# A nanobody against an acidic face of a DNA binding protein

The site on this DNA binding protein is crowded with carboxylates. Aspartates and glutamates line a helix and its neighboring loops, interspersed with tyrosines and aliphatic side chains. A binder has to cover the nonpolar surface while accommodating charged groups that are costly to remove from water.

Target sequence: MLNKEIRIVVASVKGFTDAERLKMTIDEFLDDIYYLNEGIGEDDEELITDAKIVFITNGEHRTAAELLRTALGDRDIDIEEIRVDWSKGKKAFYDNCAVLGAKSTHGIIFTDHKDEGMQTLLKACLDAGSRVRSYSSAI

Starting nanobody (VHH): EVQLVESGGGLVQTGDSLRLSCAASGSTSDILLMAWFRQAPGKQRELVARVTLLGRTDYADFAKVRFTISRDTAKQTVYLQMSSLRPEDTAVYYCAVARDGNSYWGQGTQVTVSS

The predicted pose of the binder on its target:
């Protein structure tokens, strides 16, 4: 049974502000999904799919959420925000990463390879079987 | 909603060329994929060619040499240039697009290649 939703976690380290680079990465990611064809073959009717794309973010570093909306432009693609509940104490971010990972099918993570938060999110996504990619947060 | 209008089909001779066009209108800004399919009588519908948002193309084996897909993003129009047509290319050719959450199909245009 084909998954009708492509749920893409988007996250970055604090300080990543490059909307154009995010847009280019999103465009390439979507192209890869459609080009690599969840369905190329003799039964190709499903290449033109009703699959719904949903971007998922925790909204941390509020400029990152605005950055994602800017990168999407006028595209009518849903963004689901699952905010960290800081009232849950020191484990709040870790618990949020587990929720994001469990809800995702794919992921785009900009990191400097040292940020523990992005490493936690990356692991949560991988543990949930999500197809996640990390990208350098450097210019 | 997206509406698709195909044109360019017709009756031609073996060896001729034909160019199909498909214009998309309506909510077209987030079209991620445009494609051509064909269906001959009694056969299953099959992919001919497709083109992605960034212009990458993919072709069925029978089309790789003789057909070229292209896209004019400003006009939201996809084309299929067919050359060296053969009787086995006779089919109804359908334009299809994928956008977030939905796919849309044209009404089809008949291509008939006589010997």

Every structure and binding outcome here comes from computation, with nothing measured experimentally. Residues are numbered sequentially along each chain, without an antibody numbering scheme. Each design is made from the parent sequence, meaning the best one so far.

## CDR3 and CDR2 at the target's loops and helix

The first substitution is D100N in CDR3. Binder D100 forms a salt bridge with target K52, hydrogen bonds to the I53 backbone and rests against I53 and I77. The change is favored by the calculation and enters the parent sequence. N100 gives up the salt bridge but still touches these residues, keeps the hydrogen bond and adds another to the backbone of target D76. A neutral amide probably suits this acidic neighborhood because it can donate hydrogen bonds without bringing more negative charge.

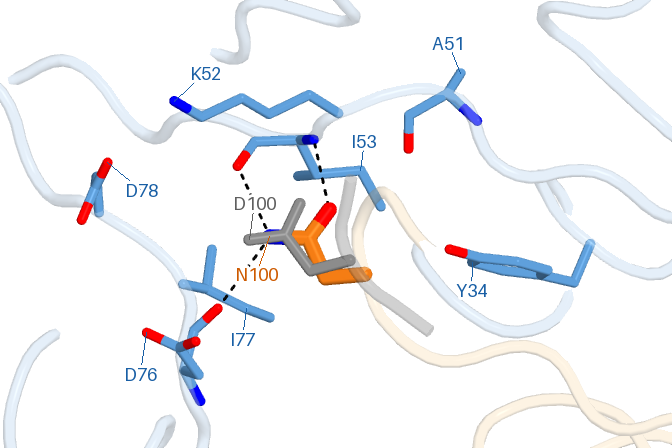
D100N near target K52, I53, D76 and I77, with the old side chain gray, the new one orange and target residues blue. Dashes in these pictures mark polar contacts in a single prediction; only those that persist from model to model count as bonds in the text.

L54R replaces a CDR2 leucine that lies against target D27, E28 and D31, its backbone hydrogen bonded to D31. This design is predicted to bind far more weakly. Arginine pairs with target E28 but leaves D27, while binder R50 and A98 lose interactions with target Y34. The salt bridge apparently does not repay the disturbed fit along the helix.

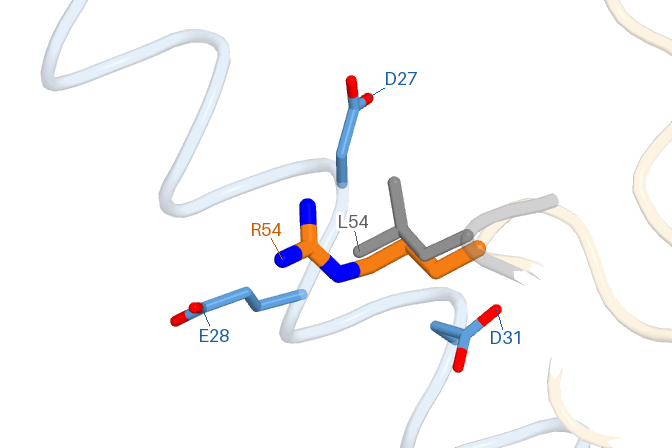
L54R beside target D27, E28 and D31.

In D30N/L33R/N100L, binder D30 starts out contacting target R75 and the D76 backbone, L33 touches target I48, and N100 bonds to the target backbone at I53 and D76. The combination comes out far behind in the prediction. No reliable binding arrangement emerges, so the loss cannot be traced to a particular contact.

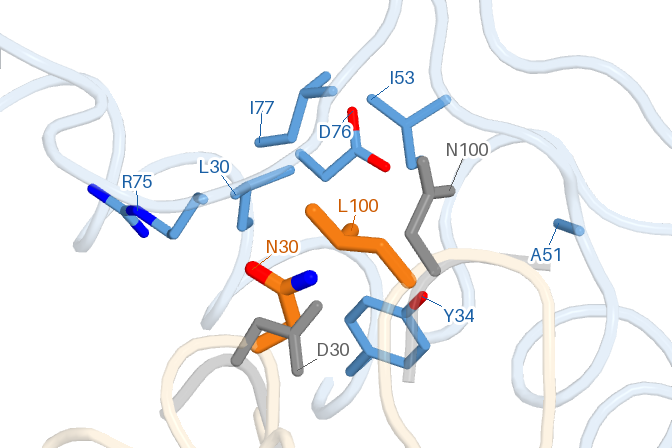
The N100L and D30N substitutions, with target I53, R75, D76 and I77.

L53F/D58N/N102G alters binder L53, which touches target D27 and bonds through its backbone to D31, along with D58 and N102, which only graze target Y35 and D50, respectively. The set is predicted to boost binding, and all three substitutions are carried forward. F53 keeps the leucine's contacts and spreads onto target L30 and D31. N58 settles against target Y35, while G102 stays peripheral. Broader coverage of the helix is a plausible cause, although this design alone cannot apportion the credit.

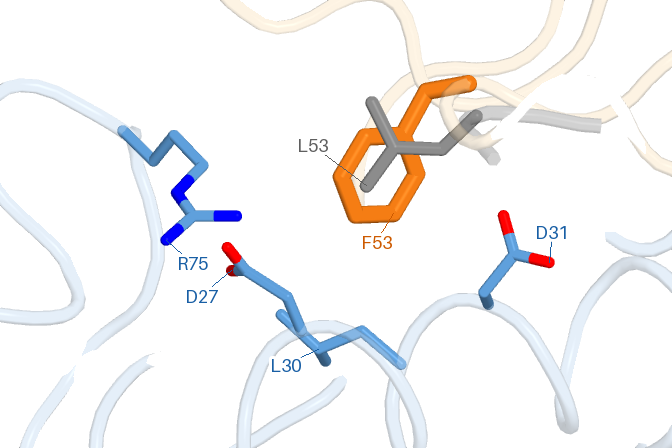
L53F among target D27, L30, D31 and R75.

## CDR2 and its neighbors along the acidic helix

D30G/F53P/L54R changes binder D30, next to target R75 and D76, and the F53 and L54 pair that covers target D27, E28, L30 and D31. The calculation disfavors it. G30 and P53 hardly reach the target, and R54 touches target E28 and D31 without a salt bridge. Reduced packing is a likely cause. The penalty is smaller than for L54R alone in the earlier parent sequence, suggesting that the arginine's cost depends on its surroundings.

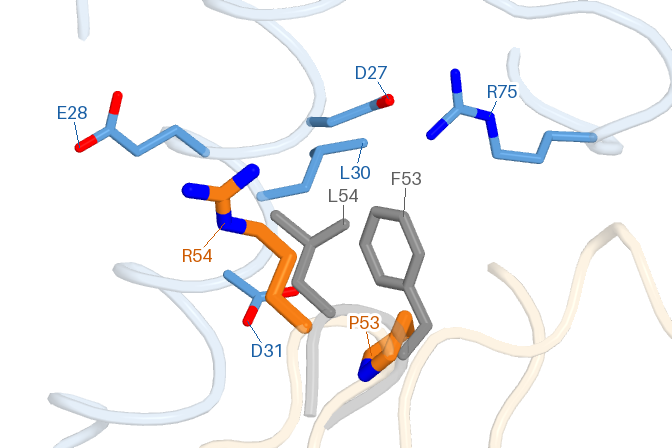
L54R and F53P with target D27, E28, L30 and D31.

The next design is L33F/T52G/L54P. Binder L33 now contacts target Y34 and I48, T52 hydrogen bonds to target D31 and nestles against Y34 and Y35, and L54 lies along the helix. Predicted binding is greatly diminished, and the complex cannot be modelled with confidence. Glycine removes a hydroxyl and proline removes a backbone NH, so weaker anchoring to target D31 is one possible explanation.

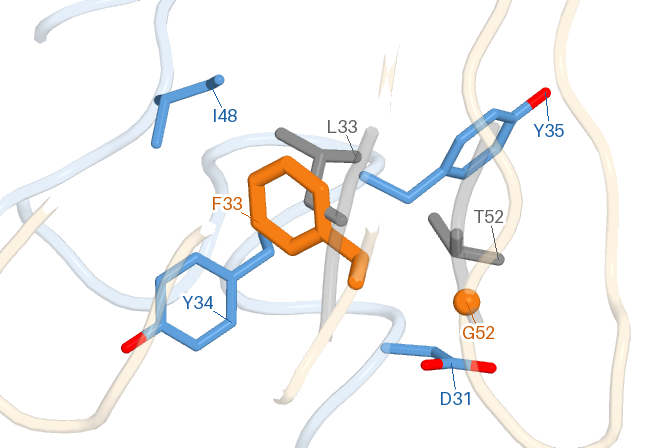
L33F and T52G with target D31, Y34, Y35 and I48.

T52N/L54I/S103V exchanges the same two CDR2 residues at target D31, plus binder S103, which leans on target I48. It is strongly disfavored by the calculation. There is no dependable model of its contacts. Both designs that replace T52 fare badly, which hints at a need for threonine's small, hydrogen-bonding side chain, but neither isolates it.

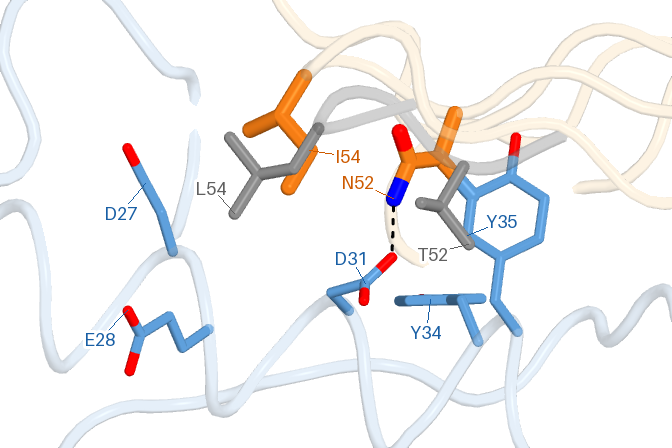
L54I and T52N with target D27, E28, D31, Y34 and Y35.

L32P/R56G/V97L involves binder L32, which touches target Y34, and V97, which skims target I48. It also removes R56, which forms salt bridges with target D31 and D32 and lies against Y35. Predicted binding is essentially unchanged, and the parent sequence stays. P32 still meets target Y34, G56 and L97 make only marginal contact, and the N100 backbone gains a hydrogen bond to target Y34. The salt bridges may be worth little once desolvation is paid for, or other changes may offset their loss.

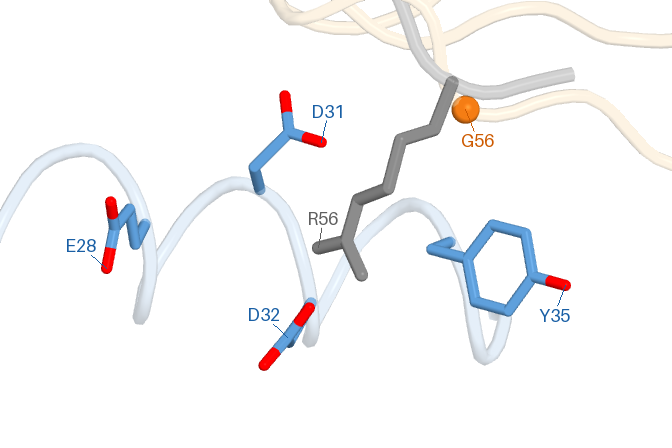
R56G opposite target E28, D31, D32 and Y35.

F53P, on its own, replaces the binder ring that spans target D27, L30 and D31. The result is a poorer predicted binder. Proline only brushes target D31 and loses the backbone hydrogen bond to it. Having neither an amide hydrogen nor phenylalanine's reach, it probably gives up both of this position's contributions.

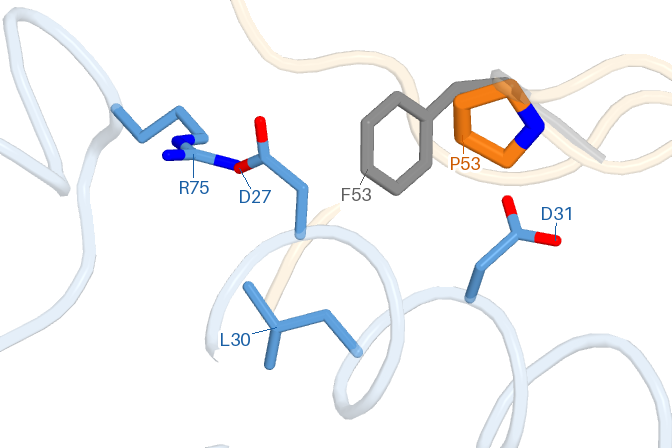
F53P beside target D27, L30, D31 and R75.

L54N/G101Y/G102F replaces the binder's helix-facing leucine and two CDR3 glycines. G101 makes a backbone-to-backbone hydrogen bond with target A51, and G102 is at the fringe of target D50. Much weaker binding is predicted, with no trustworthy placement of the nanobody. Two rings may distort a turn that relies on glycine, and asparagine offers less nonpolar surface than leucine, but these effects cannot be separated.

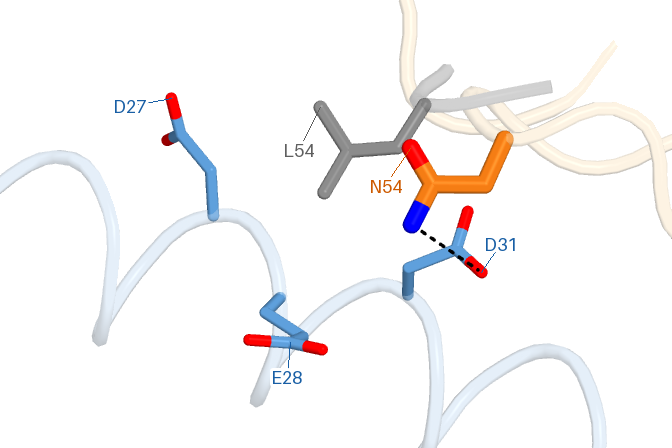
L54N with target D27, E28 and D31.

## The CDRs around target Y34, I48 and R75

D30Y/R50S/F53Y changes binder D30 beside target R75 and D76, F53 on the helix, and R50, which bonds to the backbone of target Y35 and touches N37. The design comes out level in the prediction and is not adopted. Y30 lies against target L30, R75 and I77, and the close approach of like charges at target D76 disappears. However, S50 has no stable contact, and Y53 retains only its backbone bond to target D31. Gains and losses may cancel.

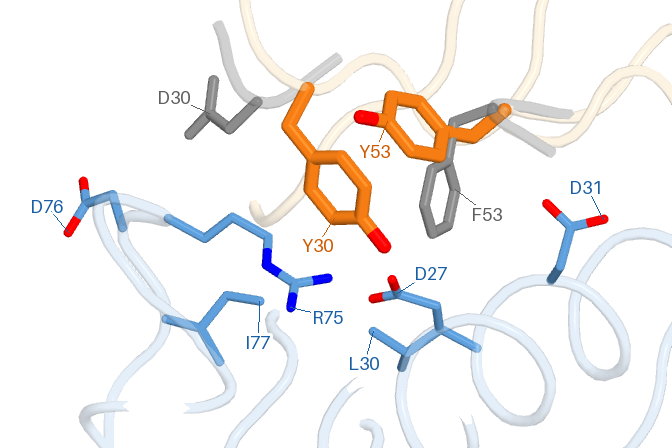
D30Y and F53Y with target L30, D31, R75 and I77.

D30N/R56G/A98F again alters binder D30 and the salt-bridging R56, together with A98, whose methyl group meets target Y34. This is a much poorer predicted binder. The nanobody shifts position: F98 contacts target T49, N30 touches target D76, G56 is disengaged, and binder L33 and F37 both leave target I48. Since R56G is tolerated in another combination, the added bulk at position 98 is a reasonable but unproven suspect.

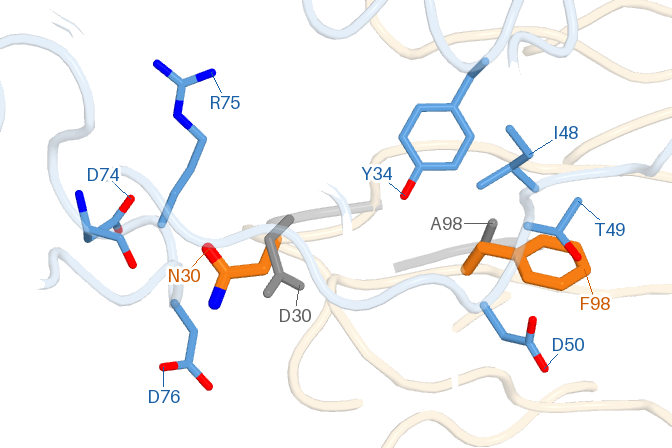
A98F and D30N with target Y34, I48, T49, R75 and D76.

L33Y/R56K/N100S spans all three CDRs, affecting L33 at target Y34 and I48, R56 at target D31, D32 and Y35, and N100 between target I53 and D76. It is predicted to diminish binding sharply. Y33 keeps the leucine's contacts and adds a hydrogen bond to target E38, while K56 pairs with target E28 and D32 but leaves Y35. S100 holds only target I53. Serine may be too short to bridge the two target segments, though the other substitutions could share the blame.

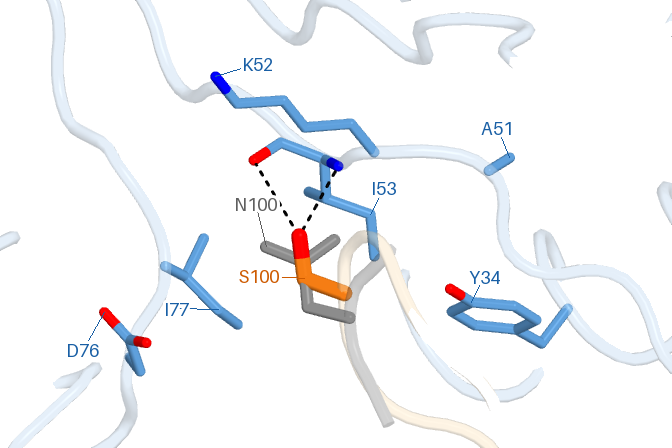
N100S near target K52, I53, D76 and I77.

## The helix face and the loop around target D50

In L54I/G102M/S103H, the outgoing binder residues are L54 on target D27, E28 and D31, G102 just within reach of target D50, and S103 on target I48. The calculation shows no clear preference, so the parent sequence is retained. I54 reproduces the leucine's contacts, suggesting that a similar aliphatic group fits, and M102 remains marginal. H103 adds hydrogen bonds to target D50, perhaps balanced by losses elsewhere, including the bond from binder R50 to target Y35.

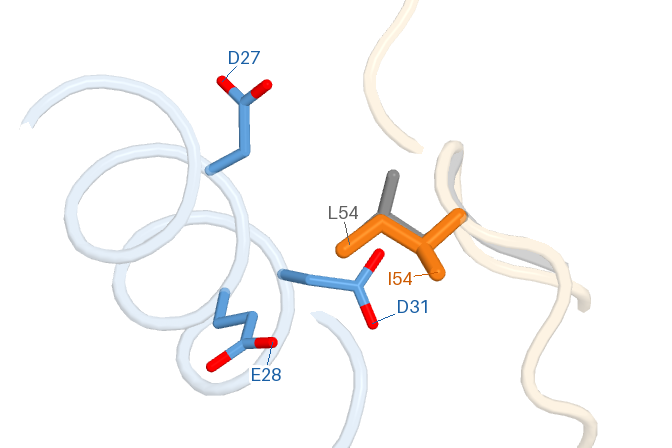
L54I against target D27, E28 and D31.

R50T/L54F/G101K replaces binder R50 at target Y35 and N37, L54 on the helix, and G101 at the backbone of target A51. It falls far behind in the prediction. F54 extends to target M24 and K101 forms salt bridges with target D76 and D78, but the A51 hydrogen bond is gone and T50 makes no lasting contact. The lost backbone pairing may matter more than the new charge pairs, although no substitution is isolated here.

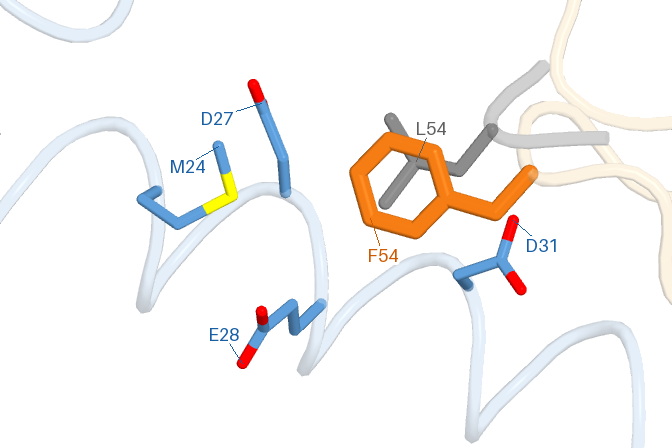
L54F with target M24, D27, E28 and D31.

L33E/R99G/S103V changes binder L33, which touches target Y34 and I48, R99, which lightly brushes target Y34 and D76, and S103, also on target I48. The design is predicted to bind more weakly. E33 keeps only target Y34, and G99 and V103 make glancing contacts. Thinner coverage of target I48 and a more negative binder facing an acidic surface could both contribute.

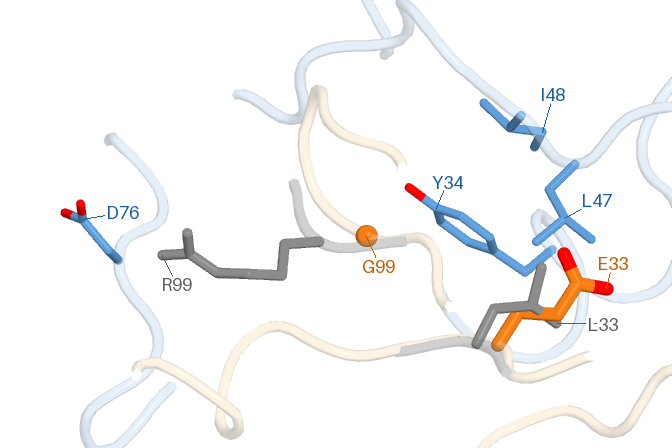
L33E and R99G with target Y34, L47, I48 and D76.

F53L restores the starting leucine in place of the ring that covers target D27, L30 and D31. The reversion is disfavored by the calculation. L53 preserves the backbone hydrogen bond to target D31, but its packing shrinks to D27 alone. Because binder N58 and G102 remain, this comparison isolates a predicted benefit of phenylalanine, probably from its wider contact with the helix.

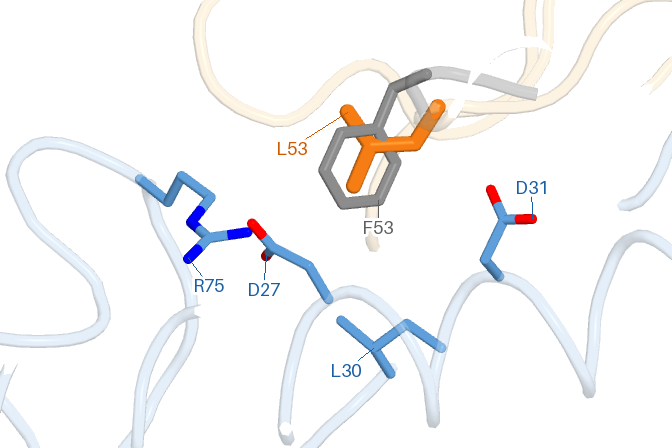
F53L beside target D27, L30, D31 and R75.

## The whole interface

The best design overall is L53F/D58N/D100N/N102G. It comes out far ahead of the starting nanobody in the prediction, and its interface is modelled with moderate confidence.

Final sequence: EVQLVESGGGLVQTGDSLRLSCAASGSTSDILLMAWFRQAPGKQRELVARVTFLGRTNYADFAKVRFTISRDTAKQTVYLQMSSLRPEDTAVYYCAVARNGGSYWGQGTQVTVSS

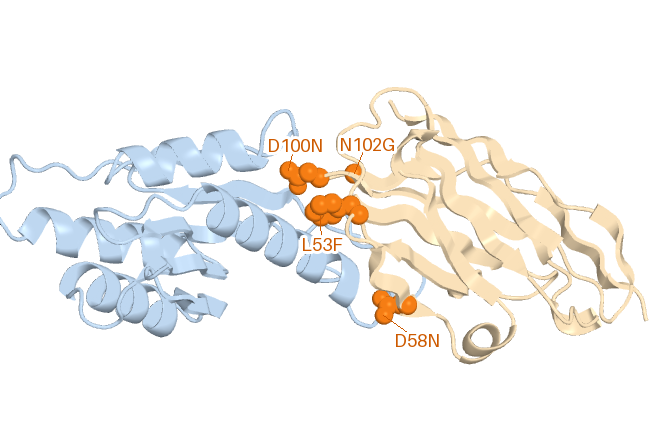
The final complex, with the target pale blue, the binder pale orange and side chains that differ from the start as orange spheres.

The clearest predicted preferences come from single substitutions. Binder position 100 favors asparagine over aspartate, with the neutral amide linking the target backbone at I53 and D76. Position 53 favors phenylalanine over leucine or proline, combining broad packing with a backbone bond to target D31. Position 54 favors leucine over arginine, and isoleucine appears compatible in one combination.

Evidence from combined substitutions is less direct. It supports keeping the small hydroxyl side chain of binder T52 at target D31, a compact A98 at target Y34, G101 paired with the backbone of target A51, and nonpolar L33 beside framework F37 over target I48. Binder positions 30, 32, 50, 56, 102 and 103 can vary in some combinations without a net predicted gain.

The predictions argue against proline where the CDR2 backbone bonds to the helix and, more tentatively, against bulk at binder positions 98 and 101. They also give no support to adding positive charge merely because the target is acidic. What they favor is close packing on the helix, together with neutral hydrogen bonds to the target's backbone.